Target, L-rhamnose mutarotase from Micromonosporaceae: MQVIGLHTRLKPGLEAEYERIHAKLSPEHEQALRESGVHSWHIWRDGLDLFHTIVCDDWDGMEASMGRLELTERWHQIIHPLLDMAVSQRGPLPLVWRLPDPAAPTGTTDPT

Starting design, a 68-residue minibinder: QEPLRAEDLTPEERAEMERLRRRLIQLKRAVERNPRNDDLHRILFRNAHRARRRFEDIDPAFFFFFLF

Folding the sequences together gives this model.
Amino acid sequence: MQVIGLHTRLKPGLEAEYERIHAKLSPEHEQALRESGVHSWHIWRDGLDLFHTIVCDDWDGMEASMGRLELTERWHQIIHPLLDMAVSQRGPLPLVWRLPDPAAPTGTTDPT
Amino acid sequence: QEPLRAEDLTPEERAEMERLRRRLIQLKRAVERNPRNDDLHRILFRNAHRARRRFEDIDPAFFFFFLF
Repeated sequence: MQVIGLHTRLKPGLEAEYERIHAKLSPEHEQALRESGVHSWHIWRDGLDLFHTIVCDDWDGMEASMGRLELTERWHQIIHPLLDMAVSQRGPLPLVWRLPDPAAPTGTTDPT
Repeated sequence: QEPLRAEDLTPEERAEMERLRRRLIQLKRAVERNPRNDDLHRILFRNAHRARRRFEDIDPAFFFFFLF
């Protein structure tokens, strides 16, 4: 299980178009993401900047399986013209910090 | 329809894979030198999708398909 952070950036003037194409993905596209191991995907927009948080089984595995699909190629033809591609292909960002789960199991023996 | 695994390649398929890998590396470098050239990005993506469909073992470090 991985938590992935991405930063992508829109070309000026394409904010509404980006939001429109994400308003409703096809059931086929959603199912492909789930079958490729994606559990959740959130996108926030601040001006032209887009921030993604993805929970998935294996990011490299997801890219490989999705990349074989023709629907992904069709999607990239739609999305590529909207993005500042010089900025938008950096890949997963380094994780700096996360709040530890206080209920997470430890390796200690059970004191009773 | 499944991509070819590295252990299953004929000599001809391995040569094809190596040519595709070299082309993708060259395209990636061209994109890095000219990052505002949308045509170079489009060519890279087309070749990367074709390679990914054909061969299982194309190095993911050179190709990002996470545009969403």

The binder's second helix lies against target residues including G67, E73, H76 and M85. Its hydrophobic tail reaches into a pocket lined by target H22, H29, L33, W41 and W75. All structures and binding outcomes here are computed predictions, and none comes from an assay.

## Candidate 1

Problem: How do F45Y and F68Q affect the starting design?

Solution: The pair ranks better and becomes the running best. On the helix, Y45 adds packing against target H80 and a hydrogen bond to Q89. At the tail's tip, Q68 gives up hydrophobic contacts with target L25, L33 and I43 but hydrogen-bonds to H22 and H29. An amide plausibly suits these histidines, though either substitution could be responsible.

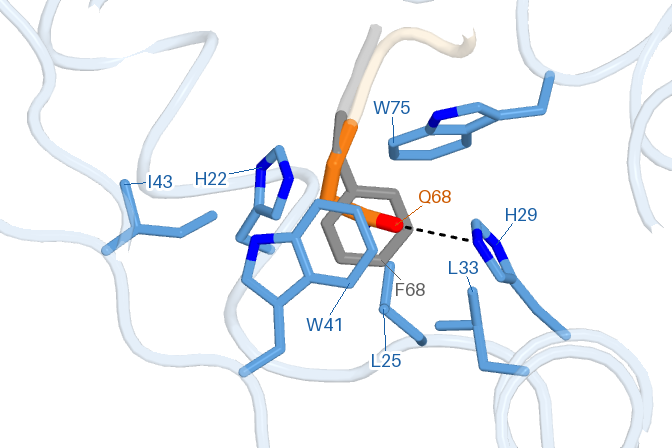
F68Q, with the old side chain gray, the new one orange, and target residues including H22, H29 and W75 blue. Each close-up shows one of several predicted models, with close polar atoms joined by dashes; the text follows the consensus of the predictions, so the two can differ.

## Candidate 2

Problem: What does H49Q do in the binder's second helix?

Solution: It ranks far worse. Histidine rests against target T72 and E73 and hydrogen-bonds to H76. Glutamine trades these for contact with target G67, including a backbone hydrogen bond, suggesting that the ring seats the helix better than a flexible amide.

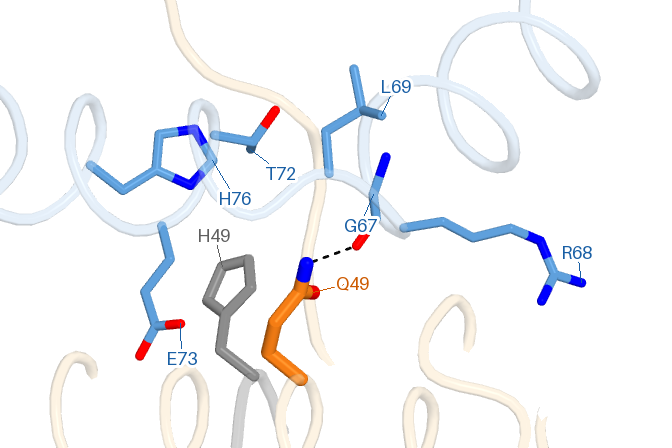
H49Q beside target G67, T72, E73 and H76.

## Candidate 3

Problem: How does R42S, on the same helix, fare?

Solution: It is computed to be unfavorable. Both side chains only graze target H80, so local contacts do not explain this. Farther away, binder L67 loses packing against target H76 and I79.

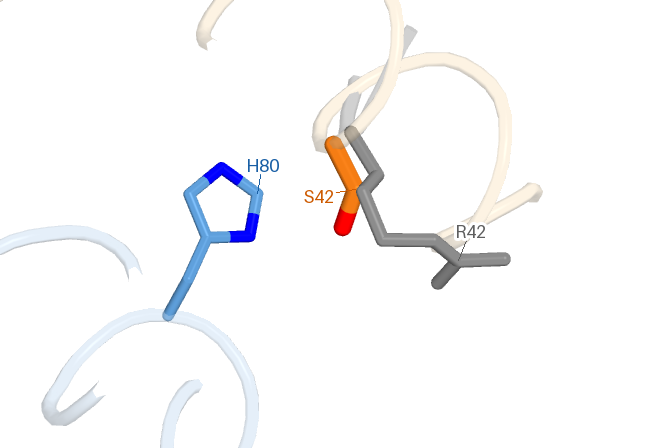
R42S near target H80.

## Candidate 4

Problem: What follows from the helix substitutions D38V and H41F?

Solution: The candidate ranks worse. Valine cannot keep the aspartate's salt bridge to target K11. F41 retains packing with target M85 and Q89 and adds H80, but binder Y45 loses its hold on M85 and Q89. Either loss could matter.

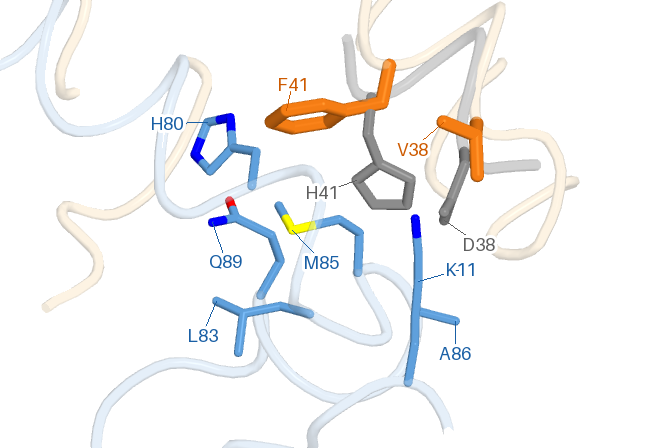
D38V and H41F with target K11, H80, M85 and Q89.

## Candidate 5

Problem: Where do R52H in the helix and L67I in the tail leave the design?

Solution: It ranks about the same, and the running best stays. Histidine removes a positive charge beside target R68 and hydrogen-bonds to the A64 backbone. Isoleucine keeps target M85 but loses packing against H76, I79 and L83. A gain and a loss may cancel.

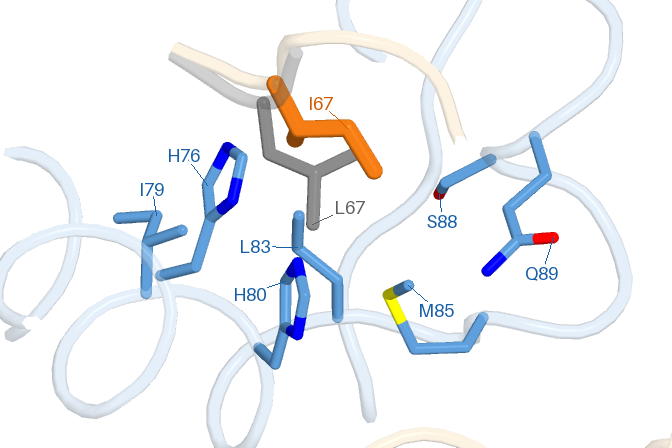
L67I among target H76, I79, L83 and M85.

## Candidate 6

Problem: What happens with P35W in a binder loop and H49R in the helix?

Solution: The pair is computed to be strongly unfavorable. In the running best, P35 touches target A86, and H49 bonds to target H76. The candidate cannot be placed reliably, so its contacts are unknown. Either larger side chain might crowd the interface.

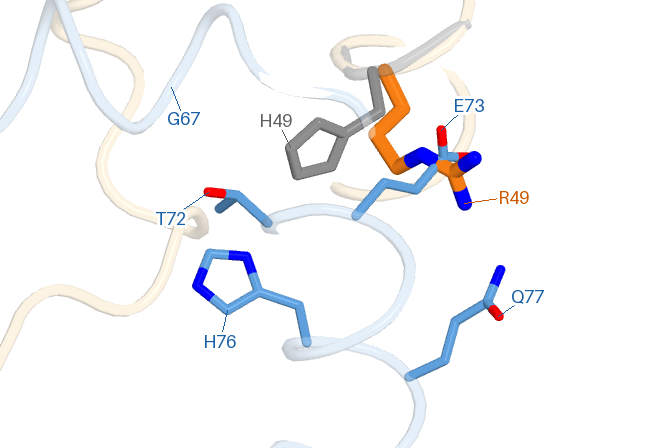
H49R overlaid on the earlier design's pose, near target T72, E73 and H76.

## Candidate 7

Problem: How do R53Y in the helix and F65T in the tail perform?

Solution: They rank far worse. Tyrosine forfeits the arginine's salt bridge to target E73 and hardly reaches the surface. Threonine keeps target Q89 and G91 but lacks the phenylalanine's contacts with E63 and R90. Lost charge pairing and reduced packing may both contribute.

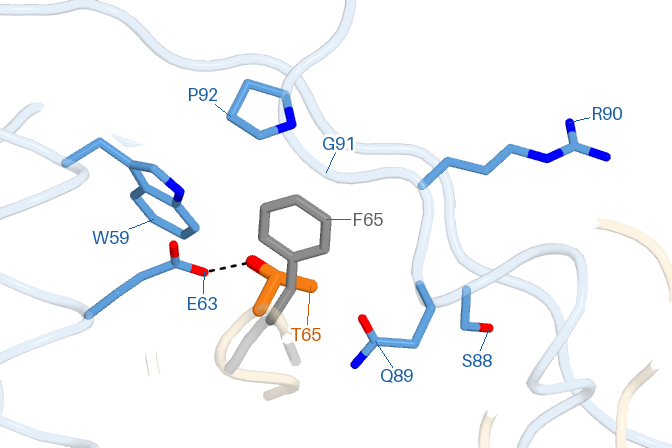
F65T beside target E63, Q89, R90 and G91.

## Candidate 8

Problem: What is the effect of F66W in the tail?

Solution: It ranks worse. Tryptophan reaches target W59 and M62 but loses the phenylalanine's contact with L33 and the backbone hydrogen bond to E63. The larger ring may shift the tail out of position.

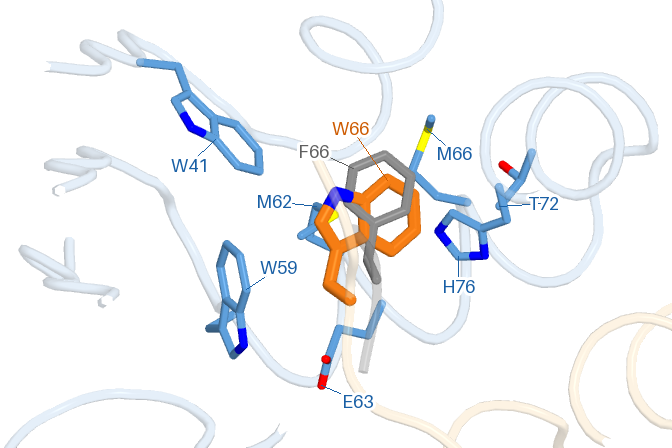
F66W among target W41, W59, M62 and E63.

## Candidate 9

Problem: How does the binder respond to H49Y with Q68V?

Solution: It ranks far worse. On the helix, tyrosine keeps target E73 but loses T72 and the bond to H76. In the pocket, valine cannot reproduce the glutamine's side-chain hydrogen bonds to target H22 and H29. Both sites lose polar contacts, and their effects cannot be separated.

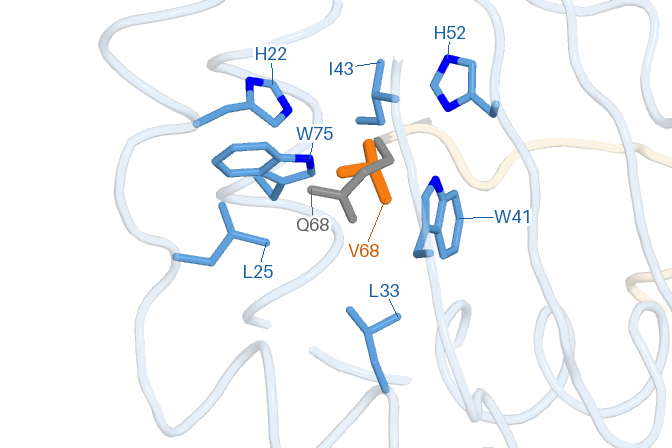
Q68V near target H22, W41 and W75.

## Candidate 10

Problem: What about H49D and Q68G at those positions?

Solution: This pair is computed to be highly unfavorable. No dependable bound arrangement emerges. Aspartate might repel target E73, which the histidine lies against, while glycine has no side chain to offer target H22 and H29.

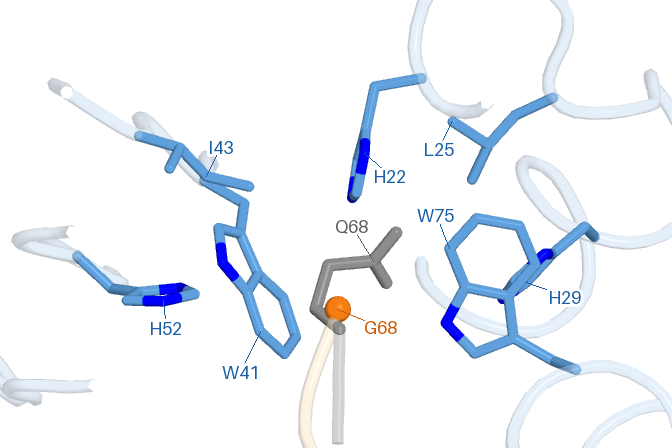
Q68G with target H22, H29, W41 and W75.

## Candidate 11

Problem: How does F66N in the tail compare with the running best?

Solution: It ranks worse. Asparagine adds a side-chain hydrogen bond to target E63 and touches W59 and M62, but leaves L33, M66 and T72. Together with F66W, this suggests that phenylalanine has the size and shape for this largely hydrophobic patch.

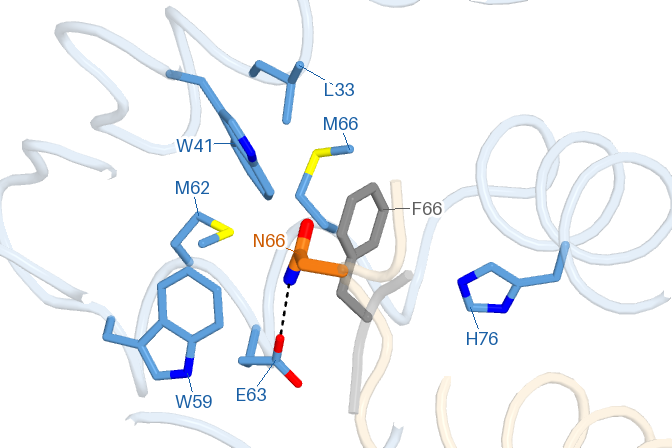
F66N among target L33, W41, E63 and M66.

## Candidate 12

Problem: What does the helix substitution R52M do?

Solution: It is computed to be favorable and joins the running best. Arginine sits close to the similarly charged target R68. Neutral methionine packs against target A64, G67 and R68, and its backbone hydrogen-bonds to R68. Relief of repulsion is a likely reason, and L67I may have masked a similar benefit from R52H.

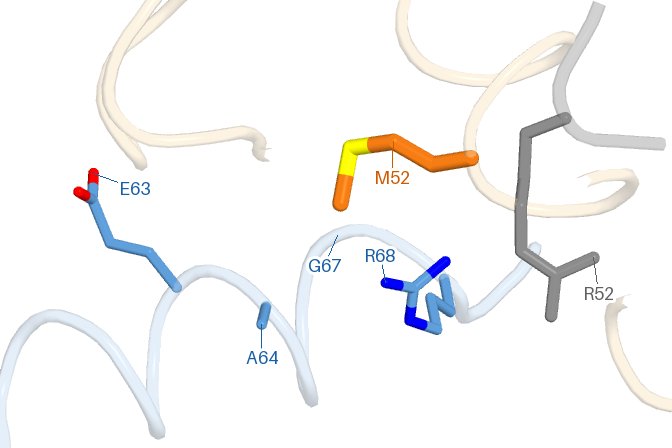
R52M beside target A64, G67 and R68.

## Candidate 13

Problem: How does H41Y in the binder's helix fare?

Solution: It ranks far worse. Histidine now lies against target M85 and hydrogen-bonds to Q89, whereas the tyrosine candidate has no trustworthy placement. The earlier candidate containing H41F also fell back, so this position may prefer a small polar ring.

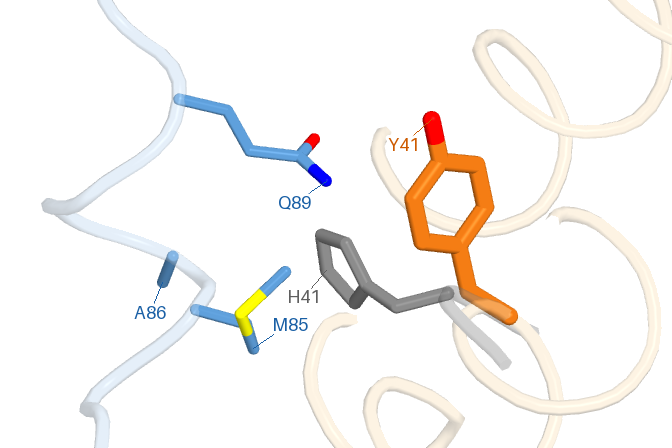
H41Y overlaid on the earlier design's pose, near target M85, A86 and Q89.

## Candidate 14

Problem: What comes of R46I in the helix with L67F in the tail?

Solution: The candidate ranks better, and both substitutions carry forward. Position 46 only brushes target E73 and Q77, before and after. F67 loses the leucine's backbone hydrogen bonds to target W75 and H76, but extends its packing from L83 and M85 to H80, S88 and Q89. Binder R50 also gains a salt bridge to target E73. Broader packing may help, but neither substitution is tested alone.

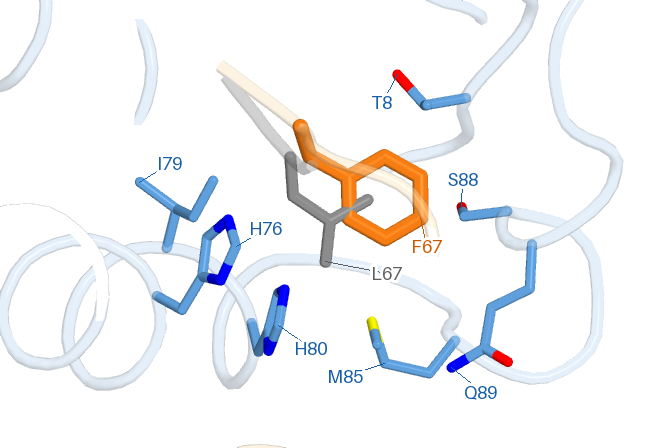
L67F among target H80, M85, S88 and Q89.

## Candidate 15

Problem: What is the outcome of F65K in the tail?

Solution: It is computed to be unfavorable. By now the phenylalanine makes only glancing contact with target E63, while lysine lies against Q89 and G91. The contacts offer no clear explanation.

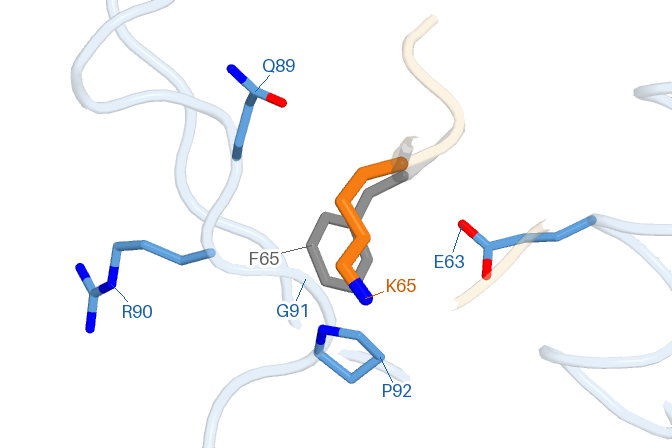
F65K near target E63, Q89 and G91.

## Candidate 16

Problem: How do E56G, in the loop after the helix, and F67Y in the tail perform?

Solution: They rank worse. Glycine loses a marginal contact with target R68 and may loosen the loop. Y67 regains backbone hydrogen bonds to target W75 and H76 but loses Q89, while binder Y45 parts from target M85. Either substitution could carry the cost.

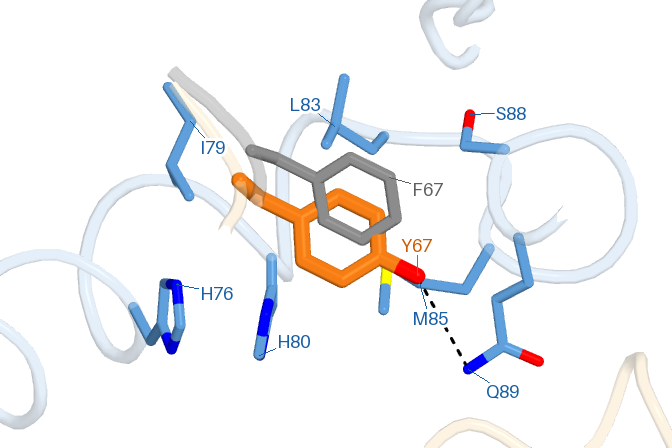
F67Y among target H76, H80, M85 and Q89.

## What the target wants

The best design overall is candidate 14: QEPLRAEDLTPEERAEMERLRRRLIQLKRAVERNPRNDDLHRILYINAHRAMRRFEDIDPAFFFFFFQ

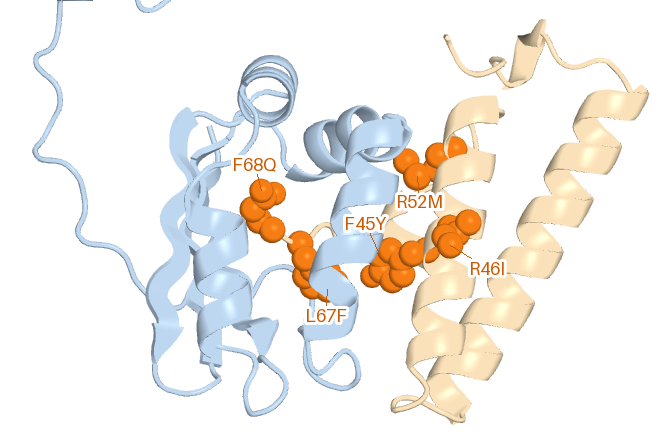
The whole final complex, with the target pale blue, the binder pale orange and side chains that differ from the start as orange spheres.

This design carries F45Y, R46I, R52M, L67F and F68Q. It ranks far better than the start, and its interface is predicted with confidence.

Along the binder's helix, the predictions favor histidine at 49, against target T72, E73 and H76, and at 41, against target M85 and Q89. They favor neutral methionine at 52, beside target R68. The best design also places Y45 against target H80 and M85, pairs D38 with target K11, and pairs R50 and R53 with target E73, although no candidate isolates these contributions.

In the tail, the predictions favor phenylalanine at 66, against target L33, W41 and M66. Paired substitutions also support phenylalanine at 67, near target L83 and M85, and glutamine at 68, hydrogen-bonded to target H29.

The predictions argue against replacing either interface histidine, placing positive charge at binder position 52, or using tryptophan or asparagine at 66, and more tentatively against breaking the salt bridges. Sparse contact does not make a position free to change, as binder substitutions R42S and F65K both rank worse.